# Reshaping a nanobody against a tautomerase, one replacement at a time

What is the target? It is a tautomerase enzyme from Gammaproteobacteria, and the sequence shown may be one domain of it. Enzymes of this kind move a proton from one place to another within a small molecule.

Target sequence: MPFTRIALSKERFETVHAKISIILQQCLEEHFDVPTEDCFQMFDIFEPQQIKFNSYYPNLTQGRSESGILFHIFAGKTRSHAQKRALYRALNQRLTHEITISAEDIMVIIQFNNVEDWSFSSGLSAKDL

Where does the binder sit? It is a nanobody, and its modelled site on the target combines helix residues, among them E11, T15, K19, I22, I23, Q25, Q26 and E98, with loop residues such as C39, I99, T100 and I101. The surface is mixed: acidic and basic side chains lie close to greasy ones.

Starting binder sequence: EVQLVESGGGLVQAGGSLRLSCAASGFTVSGEVMTWYRQAPGKEREWVAAIDTIGSTRYADSVKGRFTISRDNSKNTVYLQMNSLKPEDTAVYYCNVLIALGPTRGRHYWGQGTQVTVSS

Folding the sequences together gives this model.
Amino acid sequence: MPFTRIALSKERFETVHAKISIILQQCLEEHFDVPTEDCFQMFDIFEPQQIKFNSYYPNLTQGRSESGILFHIFAGKTRSHAQKRALYRALNQRLTHEITISAEDIMVIIQFNNVEDWSFSSGLSAKDL
Amino acid sequence: EVQLVESGGGLVQAGGSLRLSCAASGFTVSGEVMTWYRQAPGKEREWVAAIDTIGSTRYADSVKGRFTISRDNSKNTVYLQMNSLKPEDTAVYYCNVLIALGPTRGRHYWGQGTQVTVSS
């Protein structure tokens, strides 16, 4: 059920989007109670001037670069703080190890709603499936 | 078939140097992020270094300044130059790659490893 928007630079998309997709999906399946193959991902490509992030909030030392990635995850059922912590940690570790990105360039925002807030197709509520 | 073969390990005195090689087949190293990991007896596998498709490198804090990852695309080989070796660097060293098998499927491939032993 989770749907994720992944905001990144054109260069990142062209070089590593497949690895990002694999890593994200594996982290969701392992740490976030996501069934195998339950995958909805959308890549949003941006130019540097389209992004206005604070460079150092909350306590960054190197600061955010123009090559940062935002994961905006929507889920129709809540998860515990422990599951969210595990997801944040795993995603950051996997990405920094496997696509050579700074830990400080990875941002994750999770937004929870209800199953009735989803219509996957055909005008049907996900709650009625 | 994707294969990775590490070589170049051995016994060396503290302060010495070694160069590890990871020969790859079944894919092109310049098209992938290539990584080195190590595992000491009784410890968990530890990430060491990575090189991406444009040559950017990253290192674990414990090896930064002493180890250098590089590649030779003509030989389809990745290297780990290890200088100023310490007894703490004693481990089996593995190279690794994540290969996409489908839109959201991938597999990690590992070599069999090469032993590095640093005596004091």

Residues in both chains are numbered sequentially along the sequence shown. In the starting model, binder E32 in CDR1 forms a salt bridge with target K19, and V33 beside it lies against K19, E98 and I99. In CDR2, binder D52 hydrogen-bonds to target T100, while R58 reaches the backbone of T96 and I101. CDR3 covers the helix side of the site, with L98 against target I22 and H108 hydrogen-bonded to E98. W47, from the framework, meets target H97.

How are the outcomes known? Structures and binding effects here are all computed; nothing was measured in a laboratory.

Each trial changes the template, meaning the best design so far. A replacement joins the template only if the design is predicted to improve.

## T104W

Would T104W disrupt binding to the target? T104 is in CDR3 of the binder, where its small, polar side chain rests against target Q25 and C39. The replacement puts a large aromatic ring there.

Result: No, it is predicted to enhance binding, and by a large margin. W104 joins the template. It meets the same two target residues, Q25 and C39, so the partners don't change. The likely reason is size: a broad ring can cover more of that surface than threonine can.

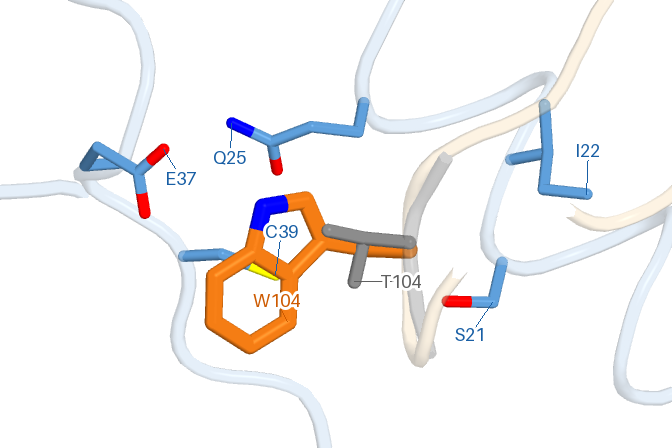
Close-up of T104W, with the old side chain in gray, the new one in orange and target residues including Q25 and C39 in blue. These views use one predicted model apiece and draw its polar contacts as dashes; some don't hold up in repeat predictions, and the text doesn't count them.

## H108N

I'm planning to introduce H108N. What happens to binding? H108, late in CDR3, hydrogen-bonds to target E98 and also lies against it. Asparagine is polar too, but smaller and without a ring.

Result: Predicted binding decreases plainly, and the template keeps H108. N108 still hydrogen-bonds to target E98 but no longer rests against it, and binder V33 loses its contact with target K19. Asparagine is probably too small to fill the space that histidine occupies, even though it can still form the hydrogen bond.

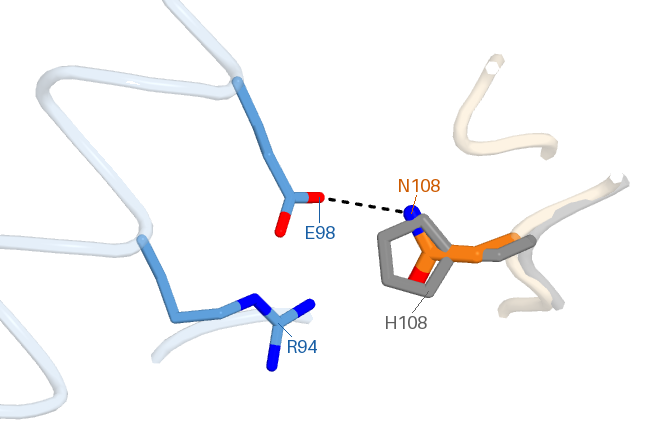
Close-up of H108N beside target residues R94 and E98.

## W104V

Would W104V be a step backward for this binder? W104 is the tryptophan now in the template, lying against target Q25 and C39. Valine is greasy as well, but far smaller and not aromatic.

Result: Yes, binding is predicted to worsen, and W104 stays. V104 still touches target Q25 and C39. Elsewhere, binder P103 loses a backbone hydrogen bond to target S21, while H108 gains a hydrogen bond to target R94. The drop fits the idea that bulk matters here, since valine offers much less surface than tryptophan.

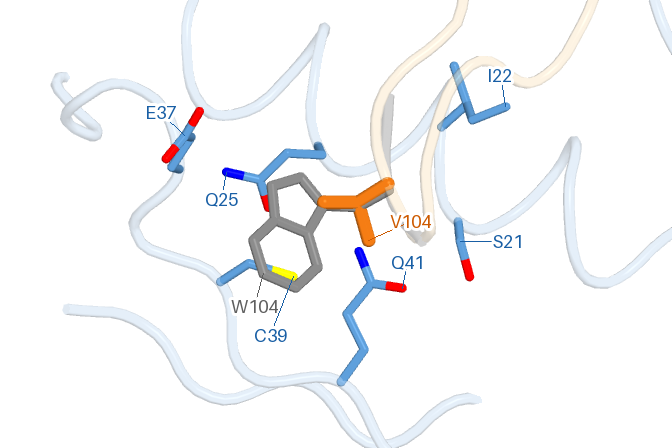
Close-up of W104V near target residues S21, Q25 and C39.

## I54K

What's the verdict on I54K? I54, in CDR2, sits at the margin of the interface, with only slight contact with target E11. Lysine brings a long side chain with a positive charge, facing an acidic neighbour.

Result: Neutral. Predicted binding is about unchanged, so the template keeps I54. K54 does lie against target E11 and forms a salt bridge with it, yet the design gains nothing overall. The contacts alone don't explain this; perhaps the new charge pair is offset by the cost of drawing lysine and glutamate out of water.

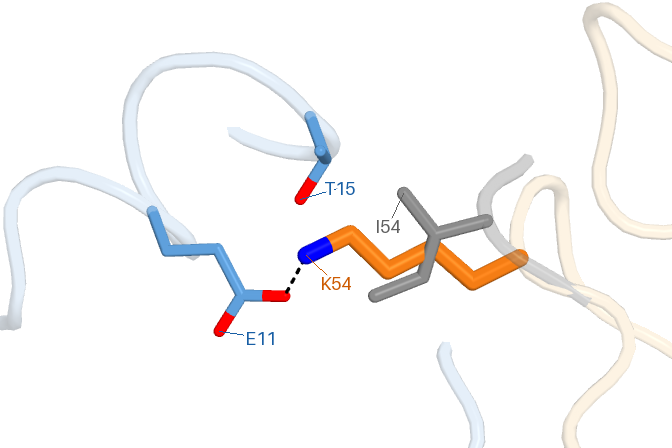
Close-up of I54K near target residues E11 and T15.

## V33I

Is V33I tolerated without loss of affinity? V33, in CDR1, nestles against target K19 and E98. Isoleucine has the same greasy character and is one carbon larger.

Result: No, some affinity is predicted to be lost, and V33 remains in the template. I33 rests on target E98 and I99 but gives up K19. Binder H108 also shifts, gaining a hydrogen bond to target R94 and losing its packing against E98. A likely reading is that the pocket around V33 is snug, so that even a little extra bulk moves its neighbours.

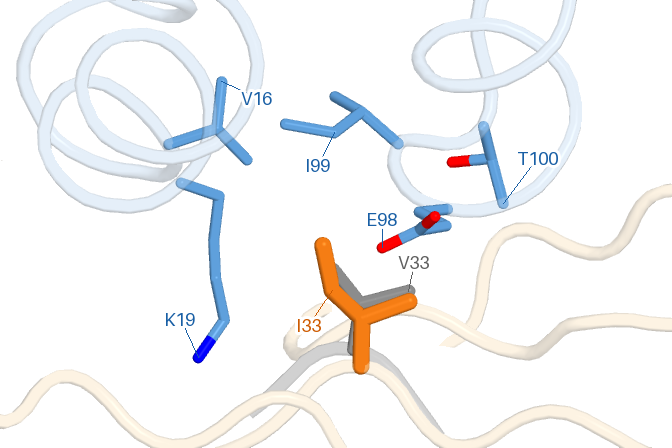
Close-up of V33I near target residues K19, E98 and I99.

## G106M

Would G106M disrupt binding to the target? G106, in CDR3, has no side chain, and its backbone hydrogen-bonds to target Q26. Methionine adds a long, flexible, greasy side chain.

Result: Yes, binding is predicted to be badly disrupted, and G106 stays. The model doesn't settle on a dependable arrangement for this variant, so no new contacts can be read from it. A side chain where there was none probably crowds the loop against the target.

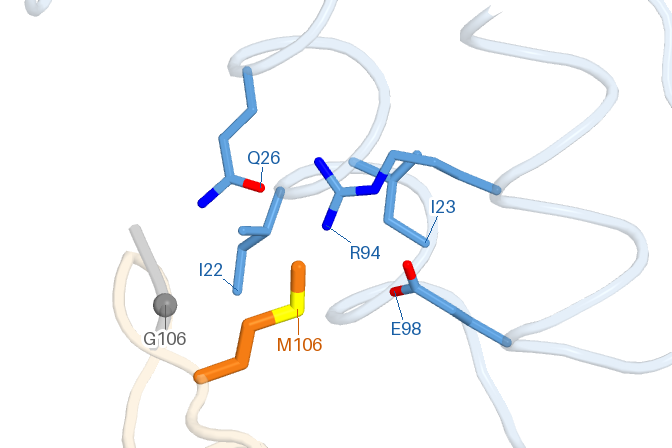
Close-up of G106M near target residues I22, I23 and Q26.

## V33R

I'm planning to introduce V33R. What happens to binding? The template still has V33 in CDR1, lying against target K19 and E98. Arginine is much longer and carries a positive charge.

Result: Predicted binding decreases sharply, and the template is unchanged. No reliable placement emerges for R33, so its contacts are unknown. Size is a likely problem, given that isoleucine also did worse here, and a positive charge close to target K19 may add repulsion.

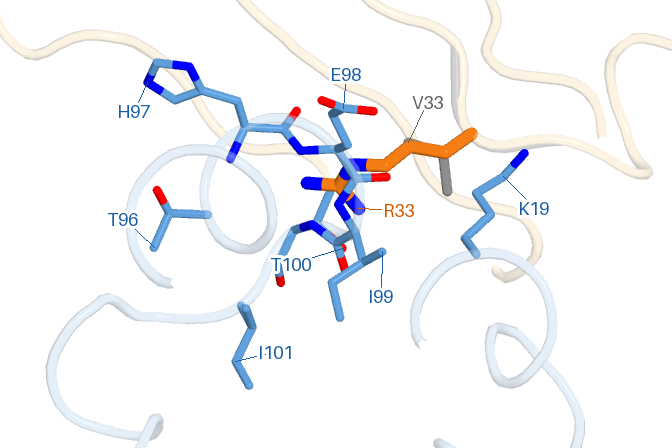
Close-up of V33R, with the variant laid onto the earlier design's pose, near target residues K19, E98 and I99.

## L98I

Would L98I be a step backward for this binder? L98, in CDR3, makes a backbone hydrogen bond to target K19, while its side chain rests on K19, I22 and I23. Isoleucine has the same number of carbons, but its branch lies closer to the backbone.

Result: Yes, binding is predicted to worsen greatly, and L98 stays. The variant yields no trustworthy pose, so the fate of those contacts can't be told. As greasiness and size barely differ, the shape of the side chain is the likeliest cause.

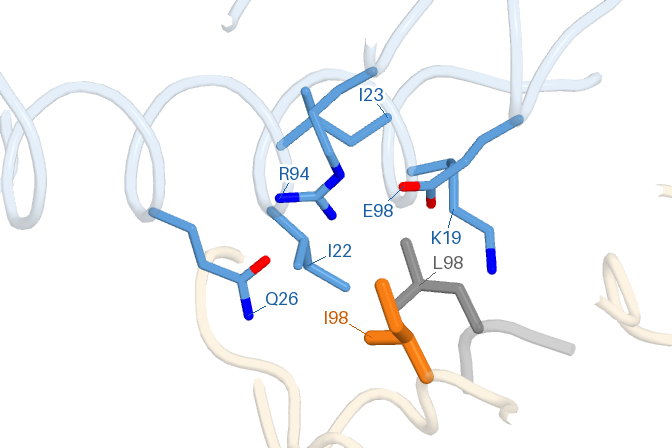
Close-up of L98I near target residues K19, I22 and I23.

## T35I

What's the verdict on T35I? T35, at the end of CDR1, has only a glancing contact with target H97. The replacement exchanges a small polar side chain for a larger, greasy one.

Result: Favourable: binding is predicted to improve plainly, and I35 joins W104 in the template. I35 now lies against target E98, which T35 did not do. The added bulk probably lets the side chain reach this surface.

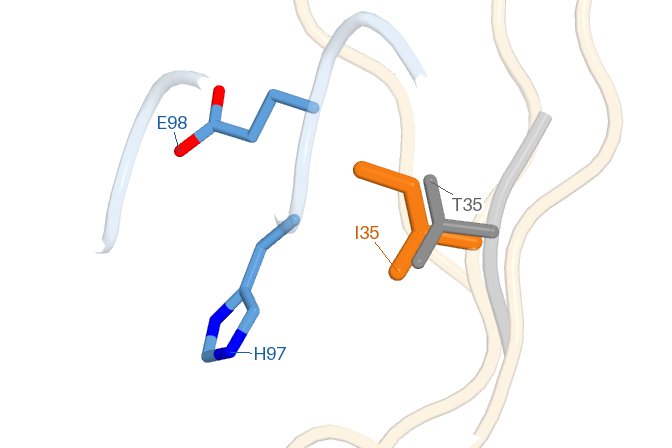
Close-up of T35I near target residues H97 and E98.

## T53S

Is T53S tolerated without loss of affinity? T53, in CDR2, only grazes target T15. Serine keeps the hydroxyl group but drops a methyl group, making this a very small change.

Result: Yes, and affinity is even predicted to improve, so S53 enters the template. S53 itself still only grazes target T15. The visible difference is next door, where binder I54 now lies against target E11. The smaller side chain may give its neighbour more freedom to settle, though the contacts explain the gain only in part.

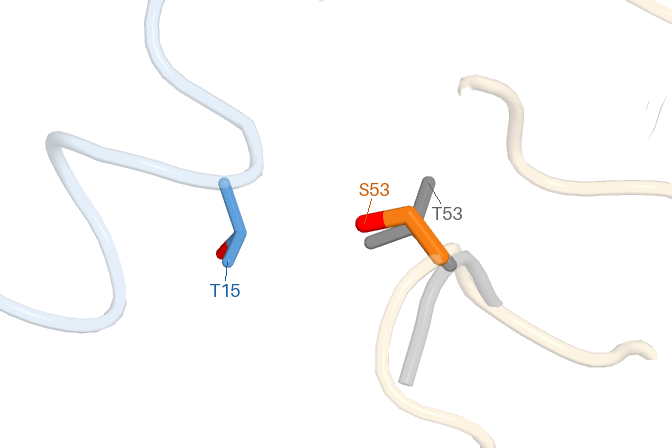
Close-up of T53S near target residue T15.

## I54L

Would I54L disrupt binding to the target? With S53 in place, I54 in CDR2 rests on target E11. Leucine is equally greasy and of the same size, but branches further out.

Result: No, predicted binding looks undisturbed, and the template keeps I54. L54 touches target T15 as well as E11. Against that, the backbone hydrogen bond from binder G106 to target Q26 disappears, as does the packing of H108 on E98. These gains and losses may roughly cancel.

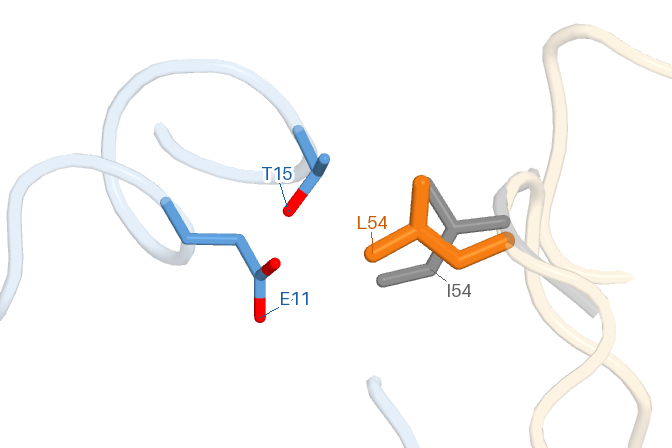
Close-up of I54L near target residues E11 and T15.

## R58L

I'm planning to introduce R58L. What happens to binding? R58, in CDR2, lies against target T100 and I101, and its side chain hydrogen-bonds to the backbone of I101. Leucine is shorter, greasy and uncharged.

Result: Predicted binding decreases sharply, and R58 stays. L58 still rests on target T100, but the contact with I101 is gone, along with the hydrogen bond. Leucine's side chain can't form hydrogen bonds, which probably accounts for much of the loss.

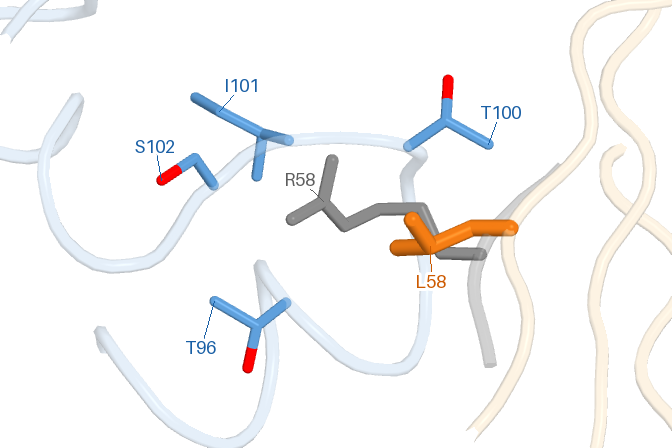
Close-up of R58L near target residues T100 and I101.

## E32Y

Would E32Y be a step backward for this binder? E32, in CDR1, forms a salt bridge with target K19. Tyrosine replaces the negative charge with a bulky aromatic ring.

Result: Yes, binding is predicted to worsen greatly, and E32 stays. The modelled complex is too uncertain to show what Y32 touches. Losing the charge that answers target K19 is the likely reason, though the larger ring may also fit poorly.

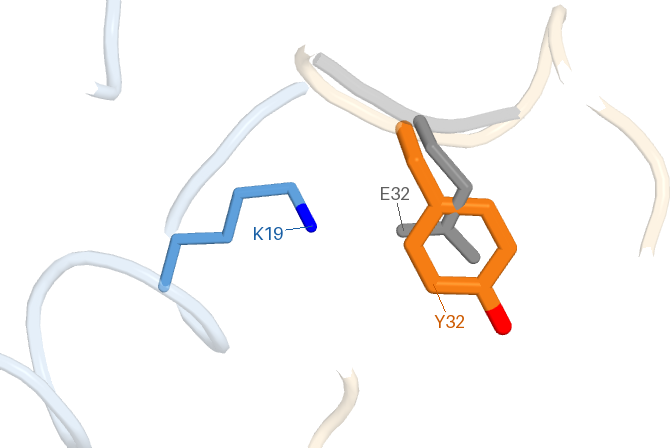
Close-up of E32Y, with the variant laid onto the earlier design's pose, near target residue K19.

## L98F

What's the verdict on L98F? L98 keeps its backbone hydrogen bond to target K19 and lies against I22 and I23. Phenylalanine is still greasy, but it swaps a compact side chain for a wider, flat ring.

Result: Unfavourable, with much weaker binding predicted, and the template keeps L98. Again the model gives no arrangement that can be relied on. The ring is probably too large for the space leucine fills; with L98I also faring badly, the position seems sensitive to shape as well as size.

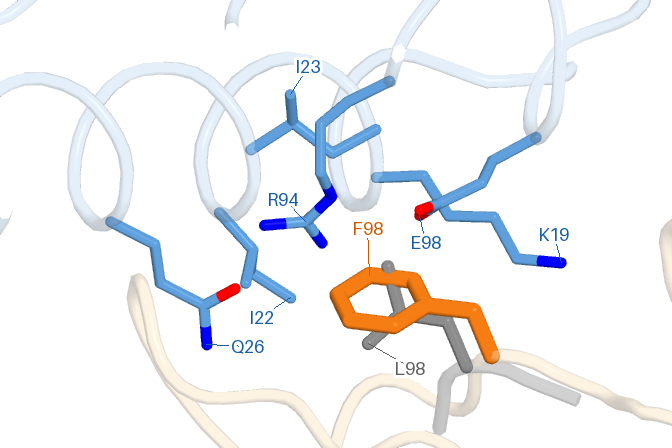
Close-up of L98F near target residues K19, I22 and I23.

## V33R, on the later template

Is V33R tolerated without loss of affinity once I35 and S53 are present? V33 still lies against target K19 and E98, and the replacement is the same long, positively charged arginine as before.

Result: No, much affinity is predicted to be lost, and V33 stays. As before, the position of R33 can't be modelled dependably. The changes at 35 and 53 do not rescue it, which fits a site with little room for a long side chain and a positive charge near target K19.

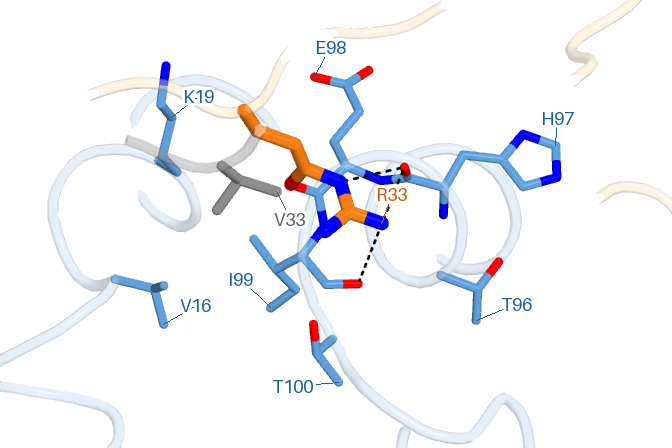
Close-up of V33R near target residues K19, E98 and I99.

## The best design: T104W, T35I and T53S together

Which design comes out on top? It is the starting nanobody with three replacements, T104W, T35I and T53S, and it is predicted to bind far better than the start. Whether it binds in reality is unknown.

Final binder sequence: EVQLVESGGGLVQAGGSLRLSCAASGFTVSGEVMIWYRQAPGKEREWVAAIDSIGSTRYADSVKGRFTISRDNSKNTVYLQMNSLKPEDTAVYYCNVLIALGPWRGRHYWGQGTQVTVSS

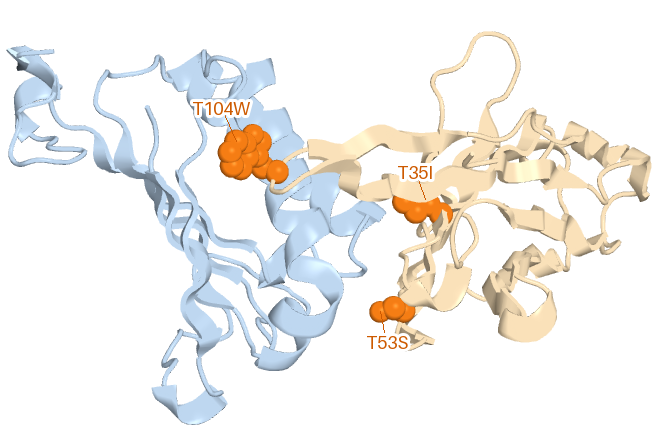
The whole final complex, with the target in pale blue, the binder in pale orange and the side chains that differ from the start as orange spheres.

## What this target wants from a binder

Which positions carry the interface? The predictions favor keeping E32 as an acidic partner for target K19, and R58 as a long side chain that can hydrogen-bond to the backbone of target I101. They also favor leucine at 98, against target I22 and I23; both isoleucine and phenylalanine fare far worse there. H108 appears to do two jobs at target E98, hydrogen bonding and packing, and asparagine keeps only the first. D52 and W47 also make contacts, with target T100 and H97, but neither was varied, so their importance is untested.

Where does a larger side chain help? At 104, beside target Q25 and C39, the predictions favor tryptophan over both threonine and valine. At 35, isoleucine is favored over threonine, probably because it reaches target E98.

Where is small better? G106 is best left without a side chain, judging by the one replacement tried. V33 suits its place against target K19 and E98: isoleucine costs something and arginine a great deal. Serine at 53 is modestly favored over threonine, for reasons the contacts only partly show.

Where is there freedom? At 54, near target E11, isoleucine, lysine and leucine are predicted to perform about equally, so even a new salt bridge there is no assurance of a gain.

What should be avoided? The predictions advise against bulk at 33 and 106, a positive charge at 33, the loss of the acid at 32 or of the hydrogen-bonding side chain at 58, and any reshaping of the leucine at 98.